The target was the N-terminal domain-containing protein of the DjlA co-chaperone type from a Verrucomicrobiota bacterium, with this sequence: MPSLIKKLFGKSDASAQKDGLTQPQREAIVDLLSYCMYADNFVFLAENRFITDTVAKFDWDPKIPFDQFSVRSIANARNATESQVYRDQFLASIRDRLDTAAVKGQALELCHELFLADGARSEEEDAMLQNLRKLLE

The starting binder was a nanobody of 119 residues: EVQLVESGGGVVQPGGSLRLSCAASGFTFSRYSMYWYRQAAGIERELIASIYKDGGTSYVDSVKGRFTISRDNSENTMYLQMNSLRAEDTGLYYCATSLIEGSNLESVWGQGTLVTVSS

Computed backbone of the complex, before any changes:
């Protein structure tokens, strides 16, 4: 099956050699996926692979090493599971960086695919997608 | 230096109204979401309203339809219009923002303004 990234980014770009995203948008997508991965209290190998495969298709800014960014993204996602105040503000920051309807839709579809990466989707994951859709409205 | 200063709190009867203000300085106000939190005695701070950089808003269910958050980017000020106040709205009201330095998210808070709704 074609990947969601190829379906969402590669077909609709205004430049044949770019992913159609800004670096803040790429960073926000990674932050959102990290949040989704930690929100169900399980970190599966398939979810980690999905995130790294997703980023491999971005025109990621080489001045911002992804490995270093990813460590901080995971730490922030973990803090968001432990503090309601941190969660509220982390999610609002993500929303602010996903600053077009198109990129908001792309981010939600990637979250949906992340939850499907290990096969079954739980009621908790369905509720989270509903809440994220409402956040990003 | 980054500062948030709340004002507008006071004592009001049930059914009354108050308007809170949050004056911001020391950062580019228009680039960040702003929040109102409230804290009743013995309870953790609760997010009650958000206003995002694009002007979108979000509210907790208990205040929807009664409270209105707004911002004026030209005056670096956020507001909370509180109508139809109830006793359970009593508490300290804080404005807040989150600043991002590199990949670190840092919460910034005002000192709070007290709202008392009493019959």
């Amino acid at each position: 099956m074609p990947s969601l990234i190829k379906k969402l980014f590669g077909k609709s770009d205004a430049s044949a050699q770019k992913d159609g995203l800004t670096q803040p948008q790429r960073e926000a997508i990674v932050d959102l996926l990290s949040y989704c991965m930690y929100a169900d209290n399980f970190v599966f190998l398939a979810e980690n692979r999905f995130i790294t495969d997703t980023v491999a298709k971005f025109d990621w800014d080489p001045k911002i090493p992804f490995d270093q960014f990813s460590v901080r993204s995971i730490a922030n996602a973990r803090n968001a599971t432990e503090s309601q105040v941190y969660r509220d503000q982390f999610l609002a920051s993500i929303r602010d960086r996903l600053d077009t309807a198109a990129v908001k839709g792309q981010a939600l579809e990637l979250c949906h695919e992340l939850f499907l990466a290990d096969g079954a989707r739980s009621e908790e994951e369905d509720a989270m997608l509903q809440n994220l859709r409402k956040l990003l409205e | 230096e980054v500062q948030l200063v709340e004002s507008g709190g006071g004592v009001v009867q049930p059914g009354g109204s108050l308007r809170l203000s949050c004056a911001a300085s020391g950062f580019t106000f228009s680039r960040y979401s702003m929040y109102w939190y409230r804290q009743a005695a013995g309870i953790e701070r609760e997010l009650i309203a958000s206003i995002y950089k694009d002007g979108g808003t979000s509210y907790v269910d208990s205040v929807k339809g009664r409270f209105t958050i707004s911002r004026d980017n030209s005056e670096n000020t956020m507001y909370l219009q509180m109508n139809s106040l109830r006793a359970e709205d009593t508490g300290l009201y804080y404005c807040a923002t989150s600043l991002i330095e590199g990949s670190n998210l840092e919460s910034v808070w005002g000192q709070g303004t007290l709202v008392t709704v009493s019959s």

The site was mostly helical. Its core ran from target V85 to R97, mixing greasy side chains (V85, Y86, F90, A92) with polar and charged ones (D88, Q89, S93, R95, D96, R97), and target E27, F69, R72 and N76 lay alongside. The nanobody met this surface with its three binding loops, CDR1 to CDR3, and part of its framework. Residues are numbered sequentially along each chain, with no antibody numbering scheme. Every structure and binding effect described here was computed, and none was measured in a laboratory.

The first mutant carried K53→I in CDR2, where the lysine lay against target D96 and shared a backbone hydrogen bond with it. In this variant, the binder's predicted hold on the target was far weaker than that of the starting design, which remained the running best. No reliable bound arrangement emerged. A branched, uncharged side chain was probably a poor substitute for a flexible, positive one beside an aspartate.

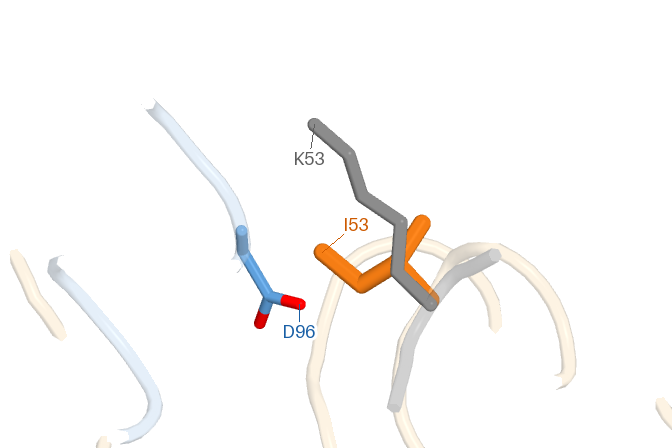
K53→I is shown near target D96, with the old side chain in gray, the new one in orange and the target in blue. Only one of the repeated predictions is pictured each time, with dashes for its possible hydrogen bonds; some don't hold up in repeat predictions, and the text doesn't count them.

The next mutant combined D54→E in CDR2 with I100→Y in CDR3. Binder D54 had formed salt bridges with target R95 and K104, while I100 only grazed target S93 and R97. The binder bearing this pair was predicted to stick better than the running best, and both substitutions were carried forward. E54 kept only the bridge to R95, but Y100 hydrogen-bonded to target E27 and rested against E27 and R97. Binder S98 also gained a hydrogen bond to the backbone of target Q89, while some packing elsewhere was lost. The tyrosine's reach and polar tip offered a plausible explanation, although neither substitution was tested alone.

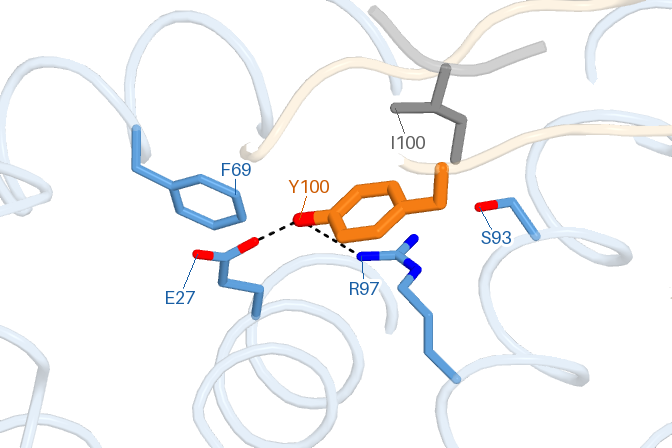
I100→Y is shown with target E27, F69, S93 and R97.

S98→N and S103→W were then made together in CDR3. In the running best, S98 bonded to the backbone of target Q89 and touched S93, and S103 lay against target F69. With these substitutions, the binder was predicted to rank far below the running best, and it could not be placed on the target with confidence. Either larger side chain might have crowded the loop.

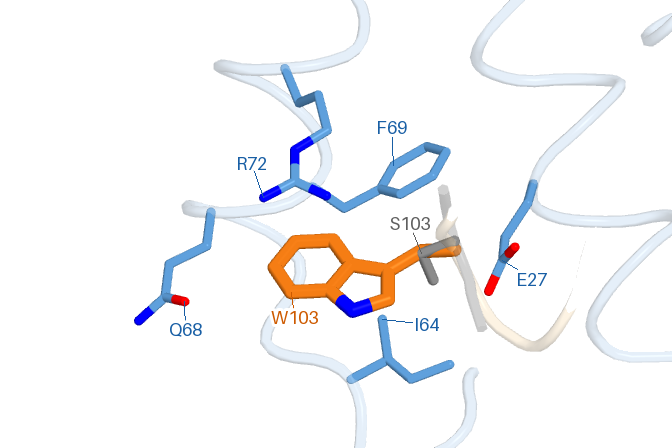
S103→W is shown with target E27, I64, Q68, F69 and R72.

Another mutant paired Y100→D with S103→H, replacing the tyrosine that engaged target E27 and R97 and the serine beside target F69. Its computed hold on the target was far weaker, with no dependable model of the complex. Aspartate removed the ring and would have brought a negative charge near E27, a likely penalty, though the histidine may have contributed.

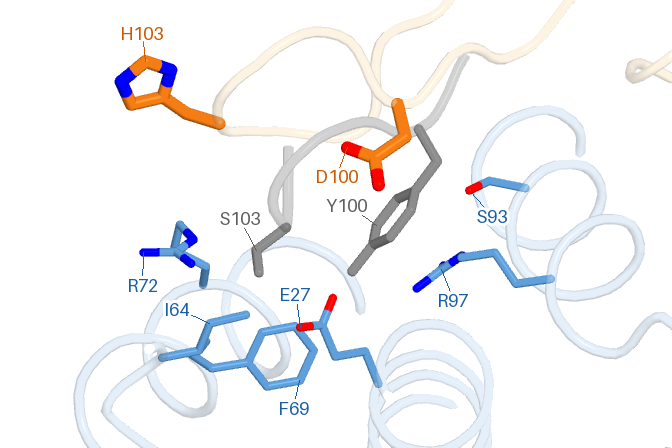
Y100→D and S103→H are laid onto the earlier design's pose, among target E27, I64, F69, R72, S93 and R97.

S107→I replaced a CDR3 serine that touched target Q89 and hydrogen-bonded to it. The binder bearing this substitution was predicted to stick far worse than the running best, and its position on the target became uncertain. Isoleucine has no hydroxyl to offer a glutamine, so losing that bond was a reasonable explanation.

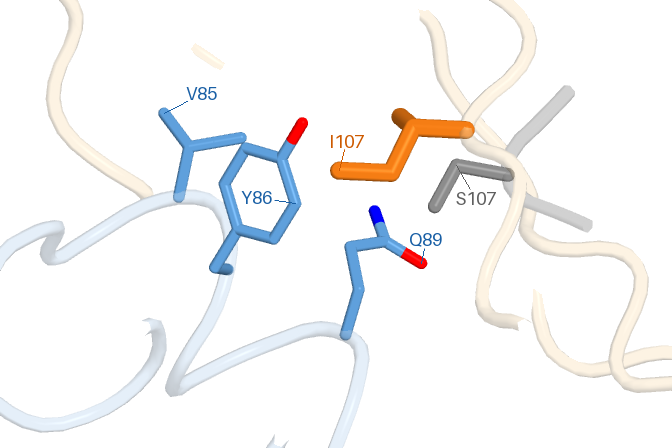
S107→I is shown with target V85, Y86 and Q89.

S33→G in CDR1 came with S103→R. Binder S33 had hydrogen-bonded to target D96 through both backbone and side chain, and S103 touched target F69. With this pair, the binder was expected to rank below the running best. G33 retained only the backbone bond. R103 formed a salt bridge with target E27 and lay along E27, I64 and F69, and binder K53 gained a bridge to target D99. The missing serine hydroxyl may have outweighed these gains, since exposed salt bridges often add little, but the arginine could have carried its own cost.

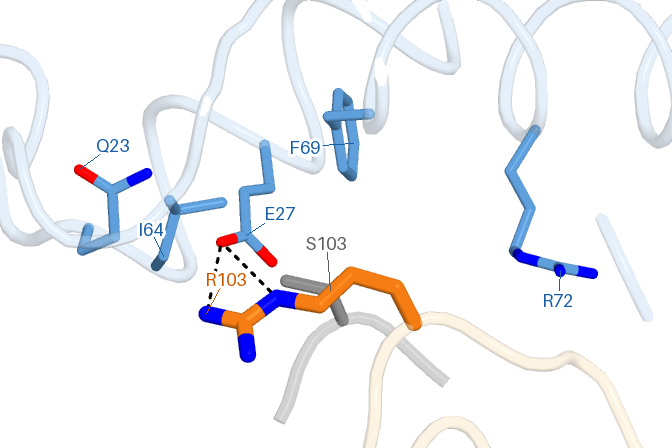
S103→R is shown with target Q23, E27, I64, F69 and R72.

S107→P changed the serine that bonded to target Q89. In the proline variant, the modelled grip was far weaker than that of the running best, and no trustworthy complex was found. Like isoleucine, proline lacks the hydroxyl, and its ring may also have constrained the backbone of CDR3.

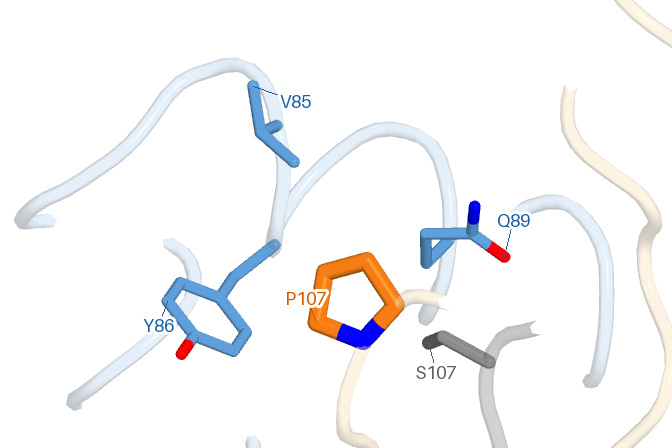
S107→P is shown with target V85, Y86 and Q89.

The next mutant joined S33→Y to L105→I. The serine had bonded to target D96, and the CDR3 leucine rested on target F90. This binder was predicted to stick far worse than the running best, with no clear binding mode. Tyrosine may have been too large for the serine's place, or isoleucine's branch near the backbone may have fitted poorly against F90.

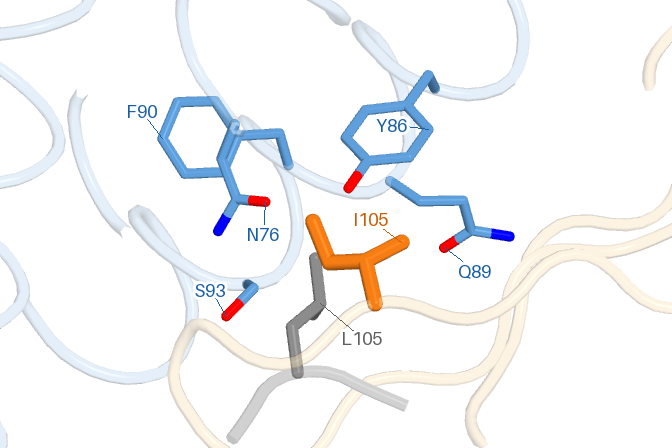
L105→I is shown with target N76, Y86, Q89, F90 and S93.

F29→I was then combined with L105→F. Binder F29, in CDR1, had no steady contact with the target, whereas L105 touched target F90. With these substitutions, the binder was predicted to rank far above the running best, and both were kept. F105 spread across target N76, Y86, Q89, F90 and S93. Binder Y37 gained a hydrogen bond to Q89, and binder S98 and N104 settled against target A92 and R72, respectively. The broad ring probably filled this partly aromatic patch better than leucine, although an indirect contribution from I29 could not be excluded.

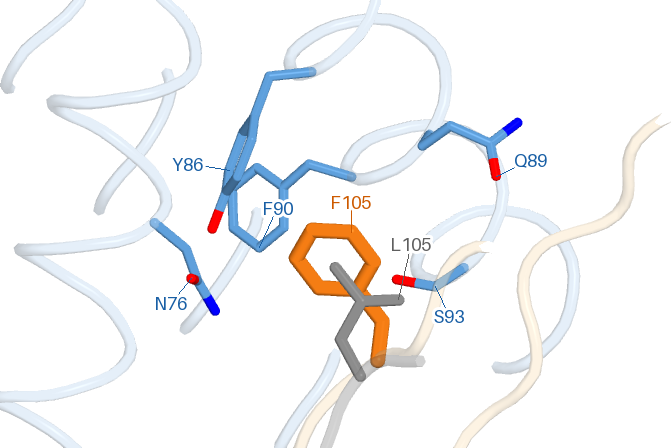
L105→F is shown with target N76, Y86, Q89, F90 and S93.

K53→R was tested on this new background, where the lysine lay against target D96, bonded to its backbone and formed a salt bridge with target D99. The arginine variant's predicted hold was far weaker, and its placement was unreliable. Since arginine preserved the charge and fared badly as isoleucine had, the position seemed to depend on lysine's slender shape and compact charged tip.

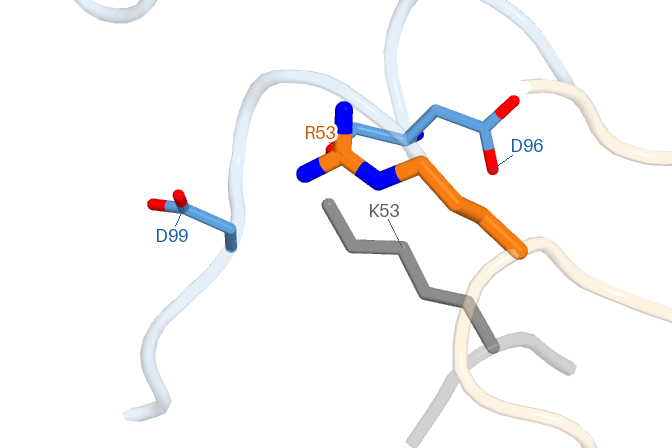
K53→R is shown with target D96 and D99.

G102→N added a side chain to a CDR3 glycine that only brushed target R72. The binder bearing it was predicted to stick better than the running best and took its place. The asparagine also made only glancing contact with R72, so the contacts did not explain the gain. An effect on the loop's preferred shape was one possibility.

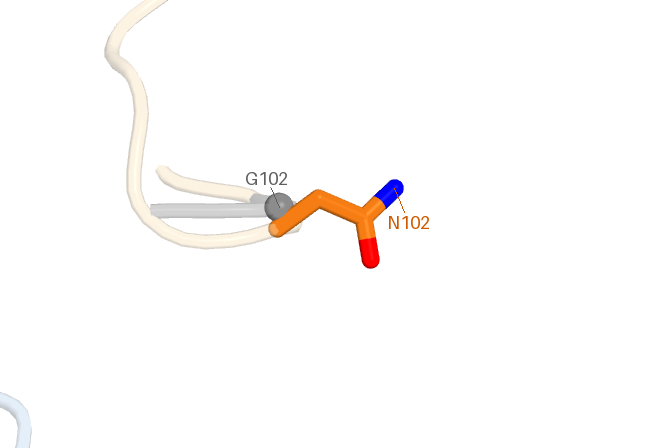
G102→N is shown with no target residue close enough to be drawn.

S33→T added a methyl group to the serine that bonded to target D96. With it, the binder was expected to rank below the running best. T33 preserved the bonds to D96 and touched target A92. Other contacts appeared elsewhere, but binder Y37 lost its hydrogen bond to target Q89, and S107 no longer pressed against that residue. The extra bulk may have nudged the binder into a less favorable position.

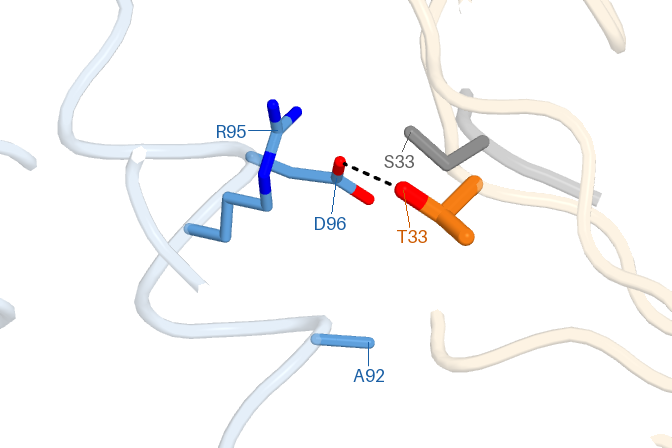
S33→T is shown with target A92, R95 and D96.

Y100→L was paired with S107→I. By now Y100 hydrogen-bonded to both target E27 and R97, and S107 still bonded to target Q89. In this variant, the computed hold on the target was far weaker. L100 touched only R97, I107 lay against target Y86 and Q89, and binder K53 and S98 lost their bonds to the target backbone. Isoleucine could evidently be accommodated at 107, but greasy contact seemed a poor exchange for hydrogen bonds.

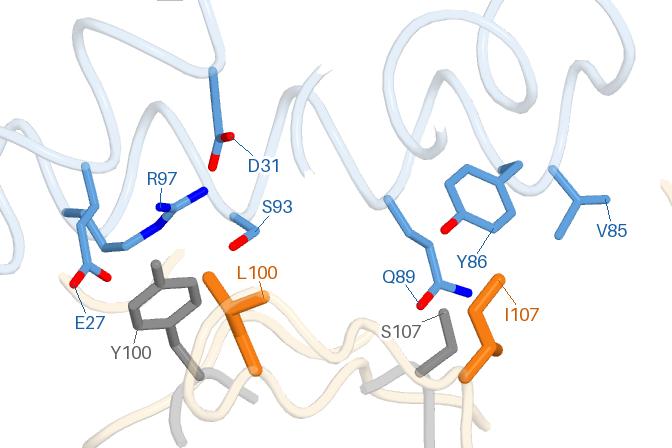
Y100→L and S107→I are shown with target E27, D31, V85, Y86, Q89, S93 and R97.

F105→Q replaced the ring that spanned target N76, Y86, Q89, F90 and S93. The binder bearing glutamine was predicted to stick far worse than the running best. Q105 reached only F90 and S93, and its neighbor N104 lost contact with target R72 and N76. This single substitution showed that position 105 mattered in its own right, probably because the ring both covered the patch and steadied the loop.

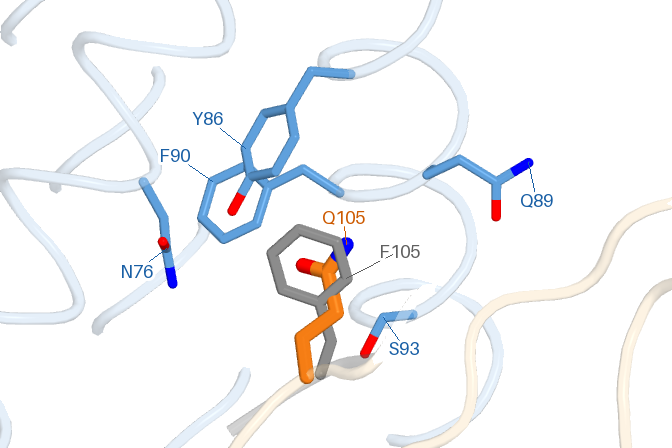
F105→Q is shown with target N76, Y86, Q89, F90 and S93.

Y100→I, a return to the starting residue, was combined with S107→I, again replacing the partners of target E27, R97 and Q89. With this pair, the binder was predicted to rank far below the running best. I100 touched only R97, I107 met target Y86 and Q89, and binder S103 lost a hydrogen bond to E27. The resemblance to the leucine mutant again suggested a cost for removing hydroxyl groups, without separating the two positions.

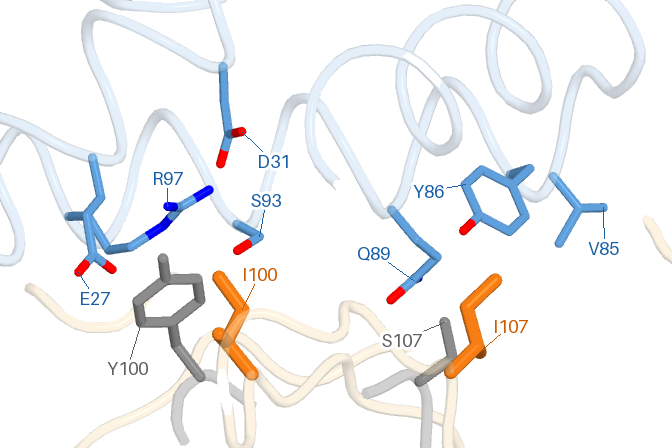
Y100→I and S107→I are shown with target E27, D31, V85, Y86, Q89, S93 and R97.

S103→D was made together with F105→I. Binder S103 had bonded to target E27, touched F69 and shared a backbone hydrogen bond with R72, while F105 covered the patch around target F90. This variant's predicted hold was far weaker, and no convincing complex emerged. Repulsion between the aspartate and E27, loss of the ring, or both could have been responsible.

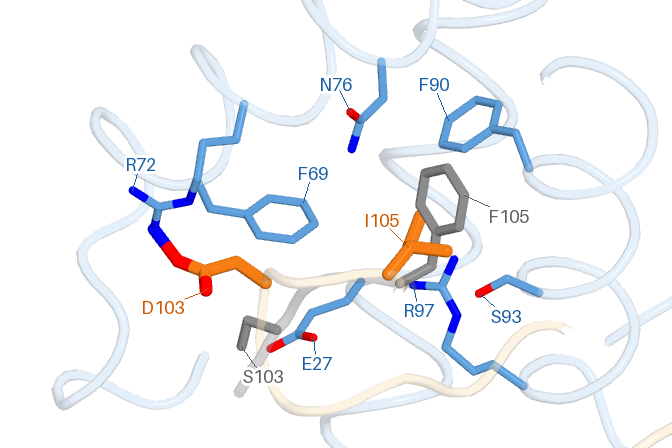
F105→I and S103→D are shown with target E27, F69, R72, N76, F90, S93 and R97.

The best design overall carried F29→I, D54→E, I100→Y, G102→N and L105→F. It was predicted to bind far better than the starting nanobody, with a confidently modelled interface, and had this sequence: EVQLVESGGGVVQPGGSLRLSCAASGFTISRYSMYWYRQAAGIERELIASIYKEGGTSYVDSVKGRFTISRDNSENTMYLQMNSLRAEDTGLYYCATSLYENSNFESVWGQGTLVTVSS

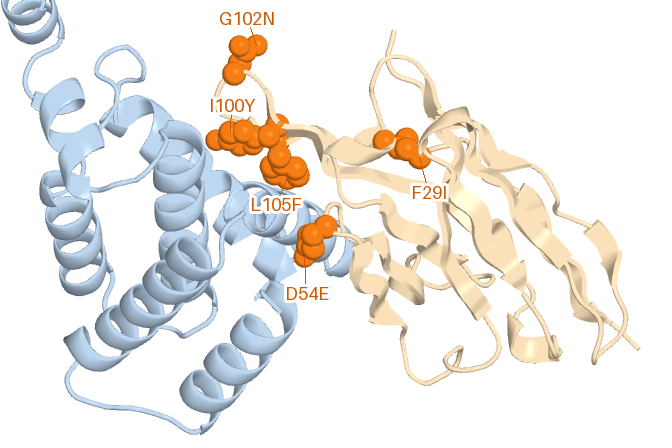
The whole final complex is shown with the target in pale blue, the binder in pale orange and the side chains that differ from the start as orange spheres.

Against this target, the predictions favored a CDR3 with two aromatic anchors: phenylalanine at binder 105, covering the patch around target Y86 and F90, and tyrosine at 100, bonding to target E27 and R97. They also favored keeping serine at 33 and lysine at 53 for target D96, and serine at 107 for target Q89. Small serines at 98 and 103 looked worth retaining, though they were only changed alongside other positions. Asparagine was preferred to glycine at 102 for reasons that remained unclear, while I29 and E54, the latter paired with target R95, were never assessed separately.

The predictions argued against trading hydrogen-bonding side chains for aliphatic ones, giving up the ring at 105 and, more tentatively, placing acidic residues near target E27. Even conservative substitutions at binder 33 and 53 were disfavored, so those positions appeared to need the right shape as well as the right chemistry.